Designing a minibinder against an AbiEi antitoxin domain protein

The surface this binder covers is a stretch of helices and loops, largely hydrophobic, with exposed backbone groups and several arginines around it. It belongs to an AbiEi antitoxin C-terminal domain-containing protein from an Actinomycetes bacterium.

The target sequence, possibly one domain of that protein: MTVADLQTFSIAEQHALVLDGIARRSWHSIAPLAPIDPVAFRLQAIMPRDAERAVAVGITAVWVLGLTLTPPRTVEIAGIDGVRLYDTRREVRVREMAIPLGDCHRFGGYLVTTPNRTAADIARYGAEDTEAVLQQIAAHPDFDAEKVCDVFARTPHLPYVRRARRRLRSTLTHPVGVINAIDPSNTVQQPL

The starting binder, 64 residues in three helices: SEPELVRFLLYVIEMLGQAKNDPRAFEFVIEMFENFVDKLVDDPELREKFYEIFQEAVERLRGS

A model of the two together, with the target as the first chain:
Amino acid sequence: MTVADLQTFSIAEQHALVLDGIARRSWHSIAPLAPIDPVAFRLQAIMPRDAERAVAVGITAVWVLGLTLTPPRTVEIAGIDGVRLYDTRREVRVREMAIPLGDCHRFGGYLVTTPNRTAADIARYGAEDTEAVLQQIAAHPDFDAEKVCDVFARTPHLPYVRRARRRLRSTLTHPVGVINAIDPSNTVQQPL
Amino acid sequence: SEPELVRFLLYVIEMLGQAKNDPRAFEFVIEMFENFVDKLVDDPELREKFYEIFQEAVERLRGS
């Protein structure tokens, strides 16, 4: 067990785990291991066994990617290229969406929508806290507003695309990224 | 390997703690733990131990 692993528990929890002996017995084997890939682990934990054609989407993808700390209340999955999925777990929501493989990242044999596809989907059908969620997604290193707009351009027939563009634009212009602290000689780009 | 599985267990216990004040999220993490153990932990003795450790963590967080 690494020091970082112990630091995430209360003192009482750390003592219970150490007194149990499993972490102490394995310590020398755990310390040299590469860190857990948390995205791969979250996907492994929620996806069905035979999930070759399933992808985590929506708010579930936001959590899988580590962009929110609170786990979702339901598992949202969709089929790649519109493949029909059947999942009998009560806490699973199968979304009927055609997600091309190019809009996915693969982690440990499982799929999650890219931050840009996730942002596009959340912008279309997200609930009351959509702008806050989009701001969290926009902090991801792979986020690219042009790629989000490319998703909208490829899916013009989907509902709420016009609203989605407005929500994205509003998110990009809110105060977190104040340009006035930078050299004013640069040309200000227009909103999307 | 057993060290990788132990590291996964500790990570899932961290998520349980982060969810302690949201009962639906707390139950979601319990379901995640069960799915993780069923899929990845083949050794029955290790599986039993993981359930014991996880149940202790659940009880401590509910009693805290």

Every structure and binding outcome here is computed, and none is measured. Each variant is made from, and compared with, the best design so far, called the parent sequence.

1. What happens with F28L and L46K together? Binder F28 lies against target I46, W63, P71, P72 and V75, while L46 only grazes target I22. The pair is predicted to be damaging and is dropped. The variant cannot be placed reliably on the target. Losing a well-surrounded aromatic ring is a plausible cause, but the new lysine may contribute.

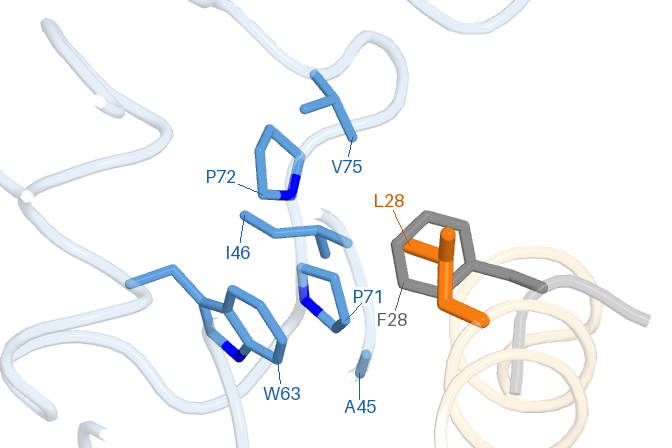
F28L, with the old side chain gray, the new one orange, and target residues including I46, W63 and P71 blue. Each close-up shows one of several predicted models, with close polar atoms joined by dashes; the text goes by what most predictions agree on, which may be fewer bonds.

2. How about E2K with N35F? Binder E2 brushes target I22, R25 and S26, and N35 hydrogen-bonds to the backbone of target A45. This variant is predicted to bind more weakly, so the parent sequence stands. Its placement is uncertain. A phenylalanine side chain cannot make that hydrogen bond, though the charge reversal could also matter.

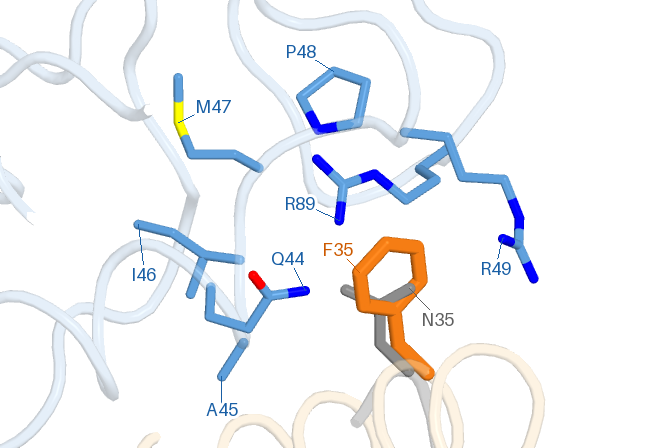
N35F, laid onto the parent sequence's pose, near target Q44, A45 and M47.

3. What do R7Y and L40N do? Binder R7 hydrogen-bonds to the target backbone at I30, L33 and A34, and L40 rests on target Q44. The edits are predicted to be damaging, and neither is kept. With no dependable model of the complex, the contacts cannot say why.

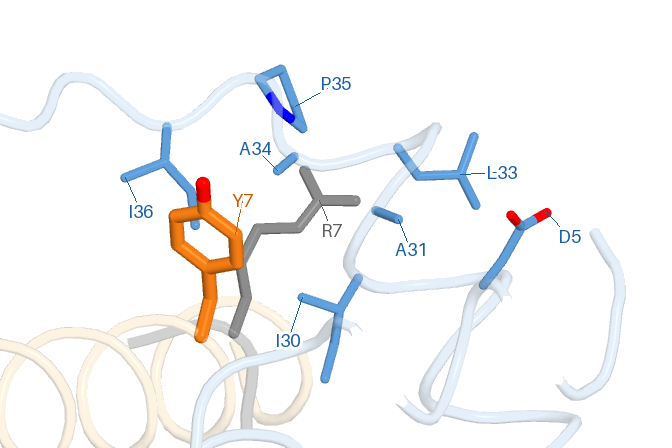
R7Y beside target I30, L33, A34 and I36.

4. What follows from E31G, which removes a helix 2 glutamate lying against target E91? The edit is predicted to be advantageous and enters the parent sequence. G31 makes no lasting contact, while binder N35 gains a hydrogen bond to target R89 and binder F50 leaves target I22. Relief of repulsion between two negative charges probably outweighs glycine's usual cost in a helix.

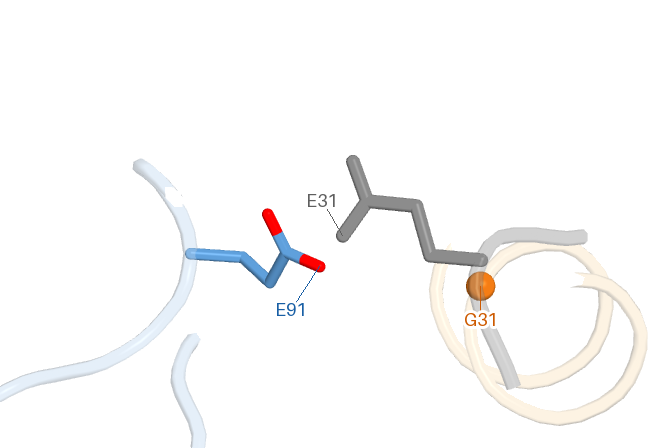
E31G next to target E91.

5. Binder M15, in helix 1, touches target F41 and W63. How does M15I fare? It is predicted to bind more tightly and is carried forward. I15 keeps target W63 and exchanges F41 for P71, while binder M32 now meets target F41. The compact, less flexible isoleucine may fit this hydrophobic patch better.

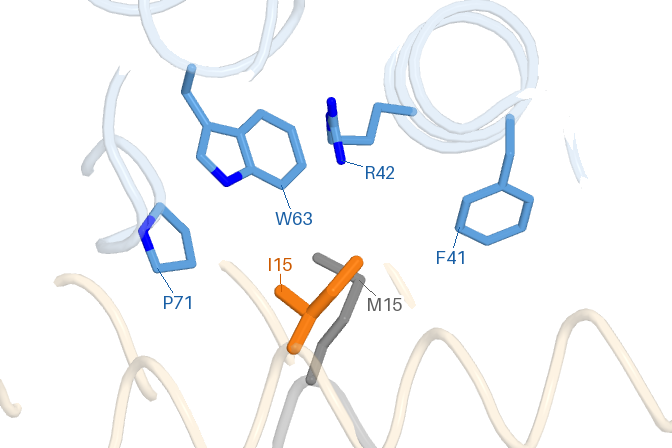
M15I among target F41, W63 and P71.

6. Binder L10 has no consistent partner on the target in this parent sequence. Does L10E matter? It is predicted to be damaging, and leucine stays. E10 touches target H15, with a backbone hydrogen bond, and the binder shifts. The charge may disturb the binder's own packing or its seating on the target.

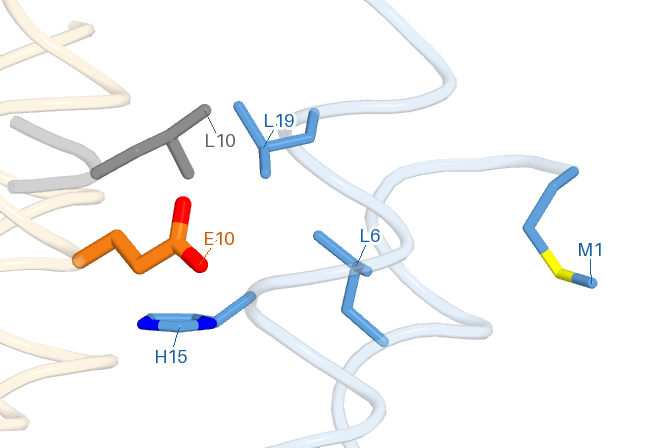
L10E near target H15 and L19.

7. What of Q18V, where the binder's glutamine just reaches target L69 and T70? Tighter binding is predicted, and the edit joins the parent sequence. The valine settles against target L69, binder F36 gains target F41, and binder R7 bonds to the backbone of target I30. A nonpolar side chain is probably the better neighbour for a leucine.

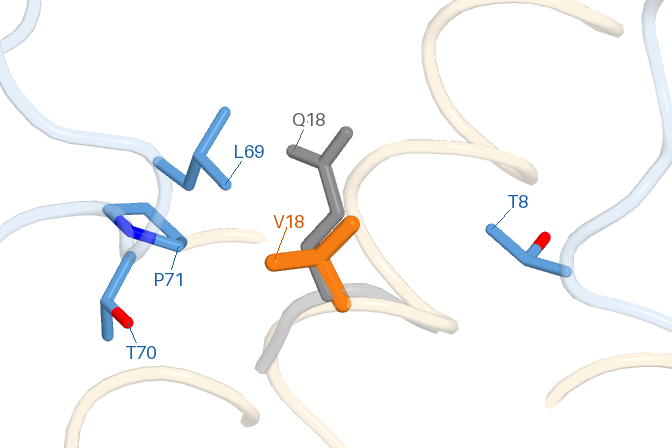
Q18V beside target L69, T70 and P71.

8. Binder A25 sits on target P71, and binder L40 on target Q44. What if both turn polar, as A25S and L40N? The variant is predicted to bind more weakly and is set aside. S25 hydrogen-bonds to the backbone of target P71 and N40 to target Q44, while binder R7 loses its bond to target I30. The new bonds may not repay the cost of taking polar groups out of water, but this pair cannot separate the two edits.

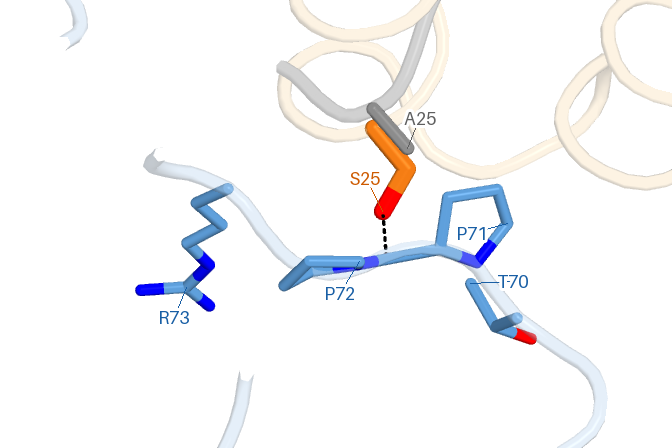
A25S against target P71, P72 and R73.

9. What comes of removing two arginines through R7A and R24G? Binder R7 bonds to the backbone of target I30, L33 and A34, and R24 lies against the like-charged target R73. The pair is predicted to be tolerated, without gain, and is not adopted. A7 still touches target L33 and I36, and G24 hardly reaches R73. Either less repulsion offsets the lost bonds, or neither arginine contributes much.

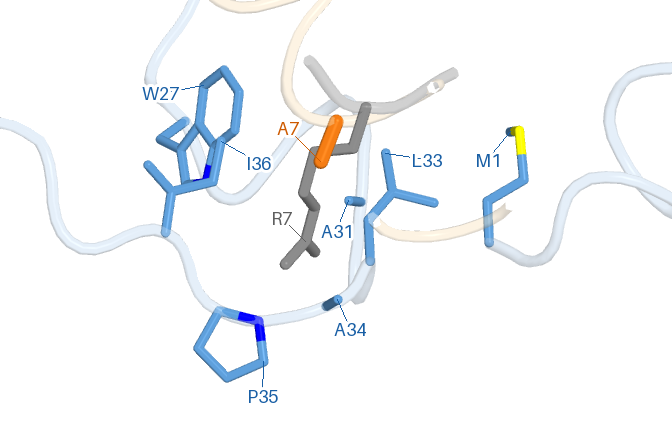
R7A near target L33, A34 and I36.

10. And A25Q alone, replacing the binder alanine that rests on target P71? It is predicted to be severely damaging, so alanine remains. Q25 hydrogen-bonds to the P71 backbone, but binder P3, E4 and R7 lose contacts with target S29 and L33. The longer side chain may lever the binder away there. As in the serine variant, an added bond here does not bring a better design.

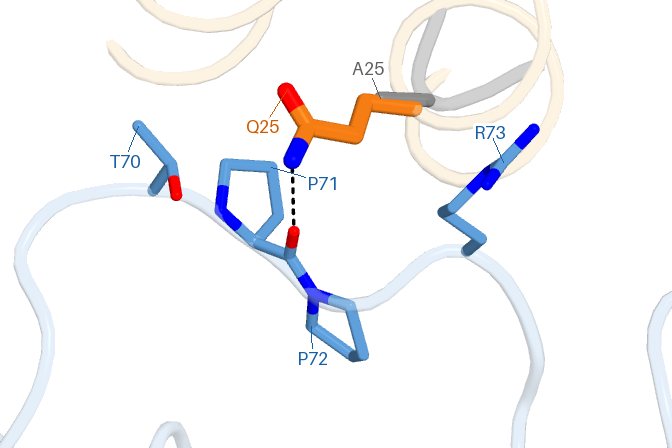
A25Q beside target T70, P71 and P72.

11. What does L40N do by itself, at the binder leucine touching target Q44? Weaker binding is predicted, and the edit is left behind. N40 again hydrogen-bonds to Q44, and contacts rearrange, with binder F8 and Y11 leaving target I36 and gaining target A45 and R42 respectively. Hydrophobic packing seems worth more here than the bond, which may partly explain both earlier variants carrying this edit.

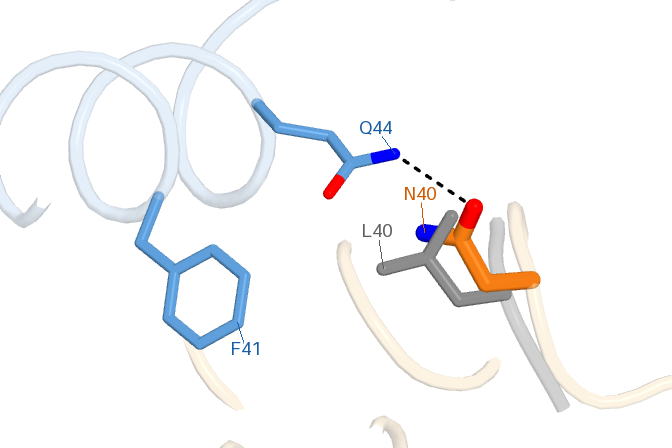
L40N near target F41 and Q44.

12. Binder F8 contacts target I36 and F41, whereas E59, in helix 3, has no regular target contact. How do F8S and E59R turn out? Together they are predicted to be advantageous, and both are kept. S8 still touches target F41, R59 stays off the interface, and binder Y11 gains target R42, although binder E4 and R7 lose some loop contacts. Less bulk may let helix 1 settle differently, or the charge change may help, and neither edit can claim the credit alone.

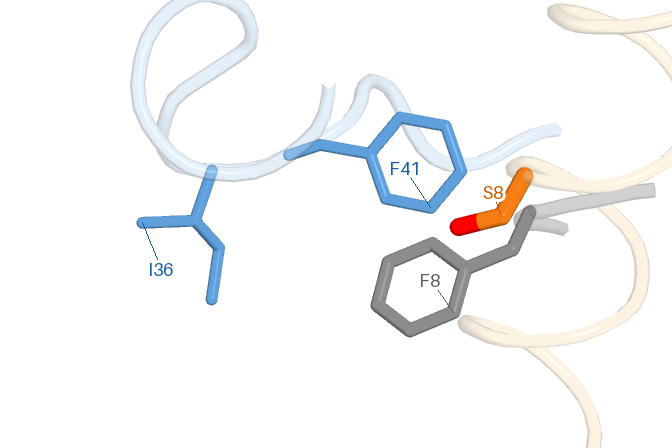
F8S beside target I36 and F41.

13. What changes with P3A, where the binder's proline now only skims target I30 and L33? The edit is predicted to be tolerated, leaving the parent sequence as it is. The binder shifts, with A3 meeting target S29 and binder I53 meeting target D20. Proline's rigidity seems unnecessary at this edge.

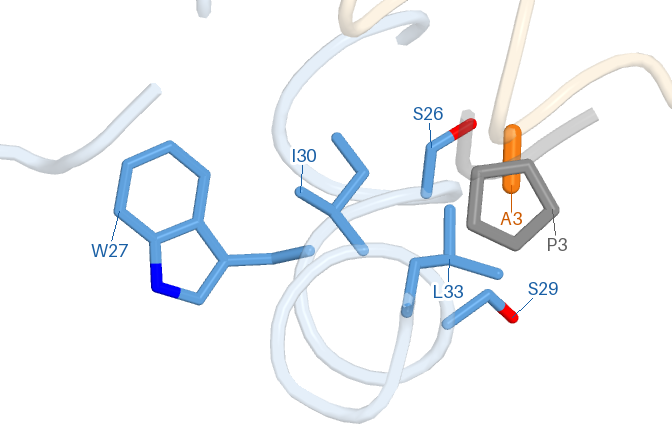
P3A near target S29, I30 and L33.

14. Binder K20 has no persistent target contact. What is the effect of K20G? Predicted binding is about the same, and the edit is not taken up. G20 has no steady partner either. The binder moves, its V6 gaining target A23 as its F50 and I53 lose target I22. The lysine apparently contributes little.

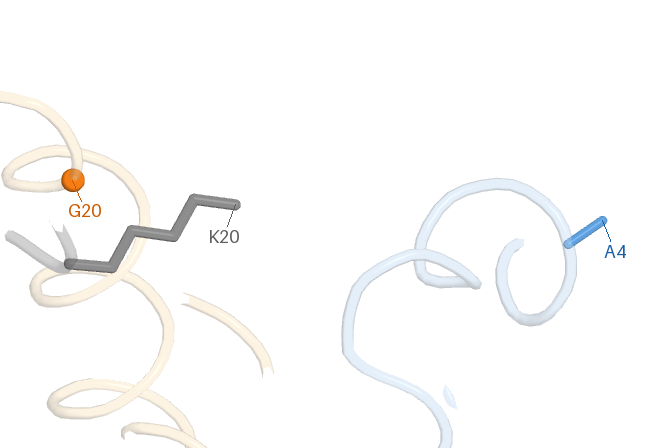
K20G with target A4.

15. Binder M32 touches target F41, A45, I46 and W63. What happens with another hydrophobic residue, in M32V? The variant is predicted to bind far more weakly and is discarded. V32 scarcely reaches target A45 and I46, the binder shifts, and its N35 loses a bond to the backbone of target M47. Valine is probably too short to fill this pocket.

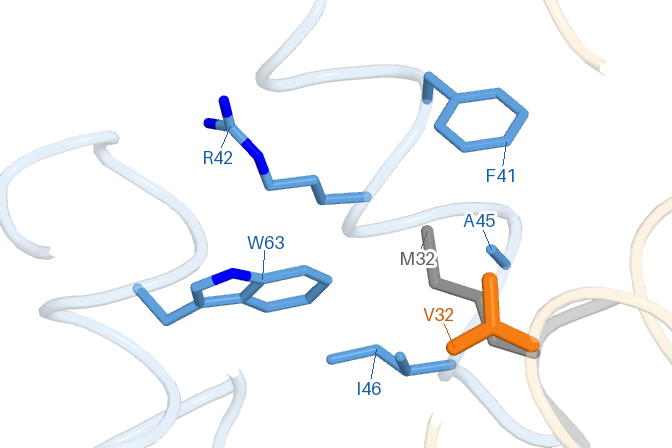
M32V among target F41, A45, I46 and W63.

16. What about V6I with R7A? Binder V6 touches target I22, while R7 lies along target L33, A34 and P35 and bonds to the L33 backbone. The pair is predicted to be tolerated, and the parent sequence is unchanged. In a shifted pose, I6 has no stable contact and A7 only slight ones, while binder Y11 gains target I36. R7 again looks dispensable, though it has never been replaced alone.

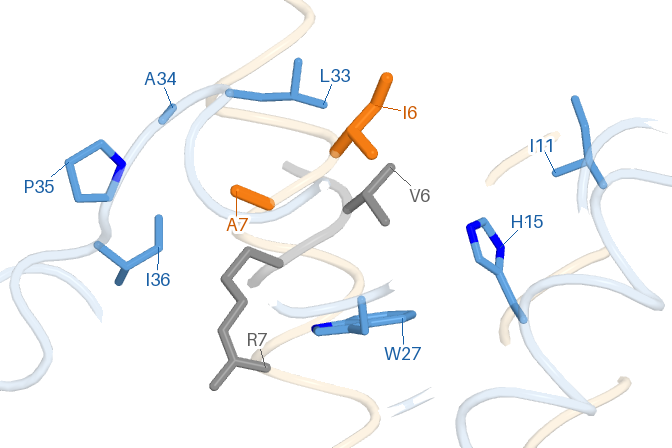
V6I and R7A with target residues including H15, L33, A34 and I36.

17. Binder S8 and V12 both touch target F41. What do S8F and V12F do there? They are predicted to be strongly damaging, and neither is retained. Both rings contact F41, with F8 adding target I36 and F12 target A45. However, binder Y11, M32 and N35 lose their packing against target R42, F41 and A45 respectively. The combined bulk may crowd out these neighbours, though each ring's share is unknown.

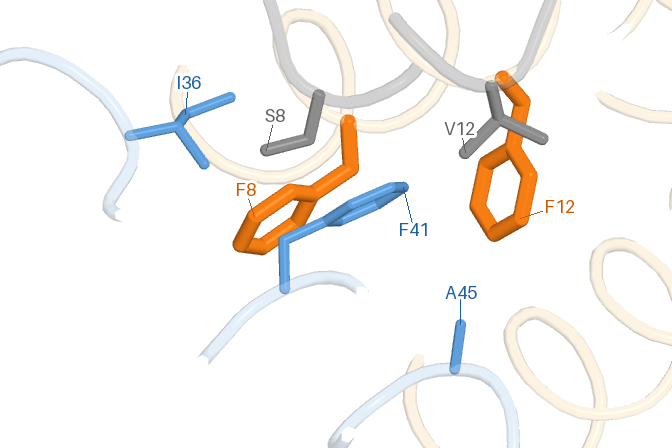
S8F and V12F near target I36, F41 and A45.

The best design carries E31G, M15I, Q18V, F8S and E59R. It is predicted to bind far more tightly than the start, and its interface is modelled with confidence.

Its sequence: SEPELVRSLLYVIEILGVAKNDPRAFEFVIGMFENFVDKLVDDPELREKFYEIFQEAVRRLRGS

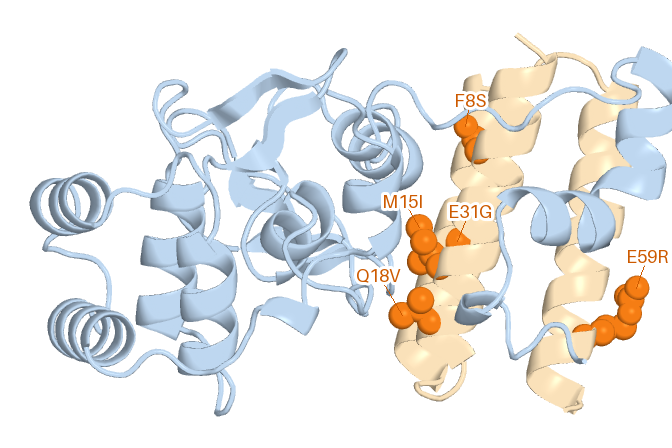
The whole final complex, with the target pale blue, the binder pale orange, and side chains that differ from the start as orange spheres.

What, then, does this target want? The predictions favor a hydrophobic centre over target F41, A45, I46, W63 and P71, supplied by a long side chain at binder position 32, isoleucine at 15 and probably an aromatic ring at 28. Around it they favor valine at binder position 18, alanine at 25 and leucine at 40. Polar contacts border this centre in the model: binder N35 and K39 bond to the target backbone, and binder D22 and D38 pair with target R73 and R49. Binder positions 3 and 20, and probably 6, 7 and 24, are more forgiving. The predictions argue against glutamate at binder position 10 or facing target E91, shortening position 32, large rings at both 8 and 12, and trading nonpolar side chains at 25 or 40 for extra hydrogen bonds.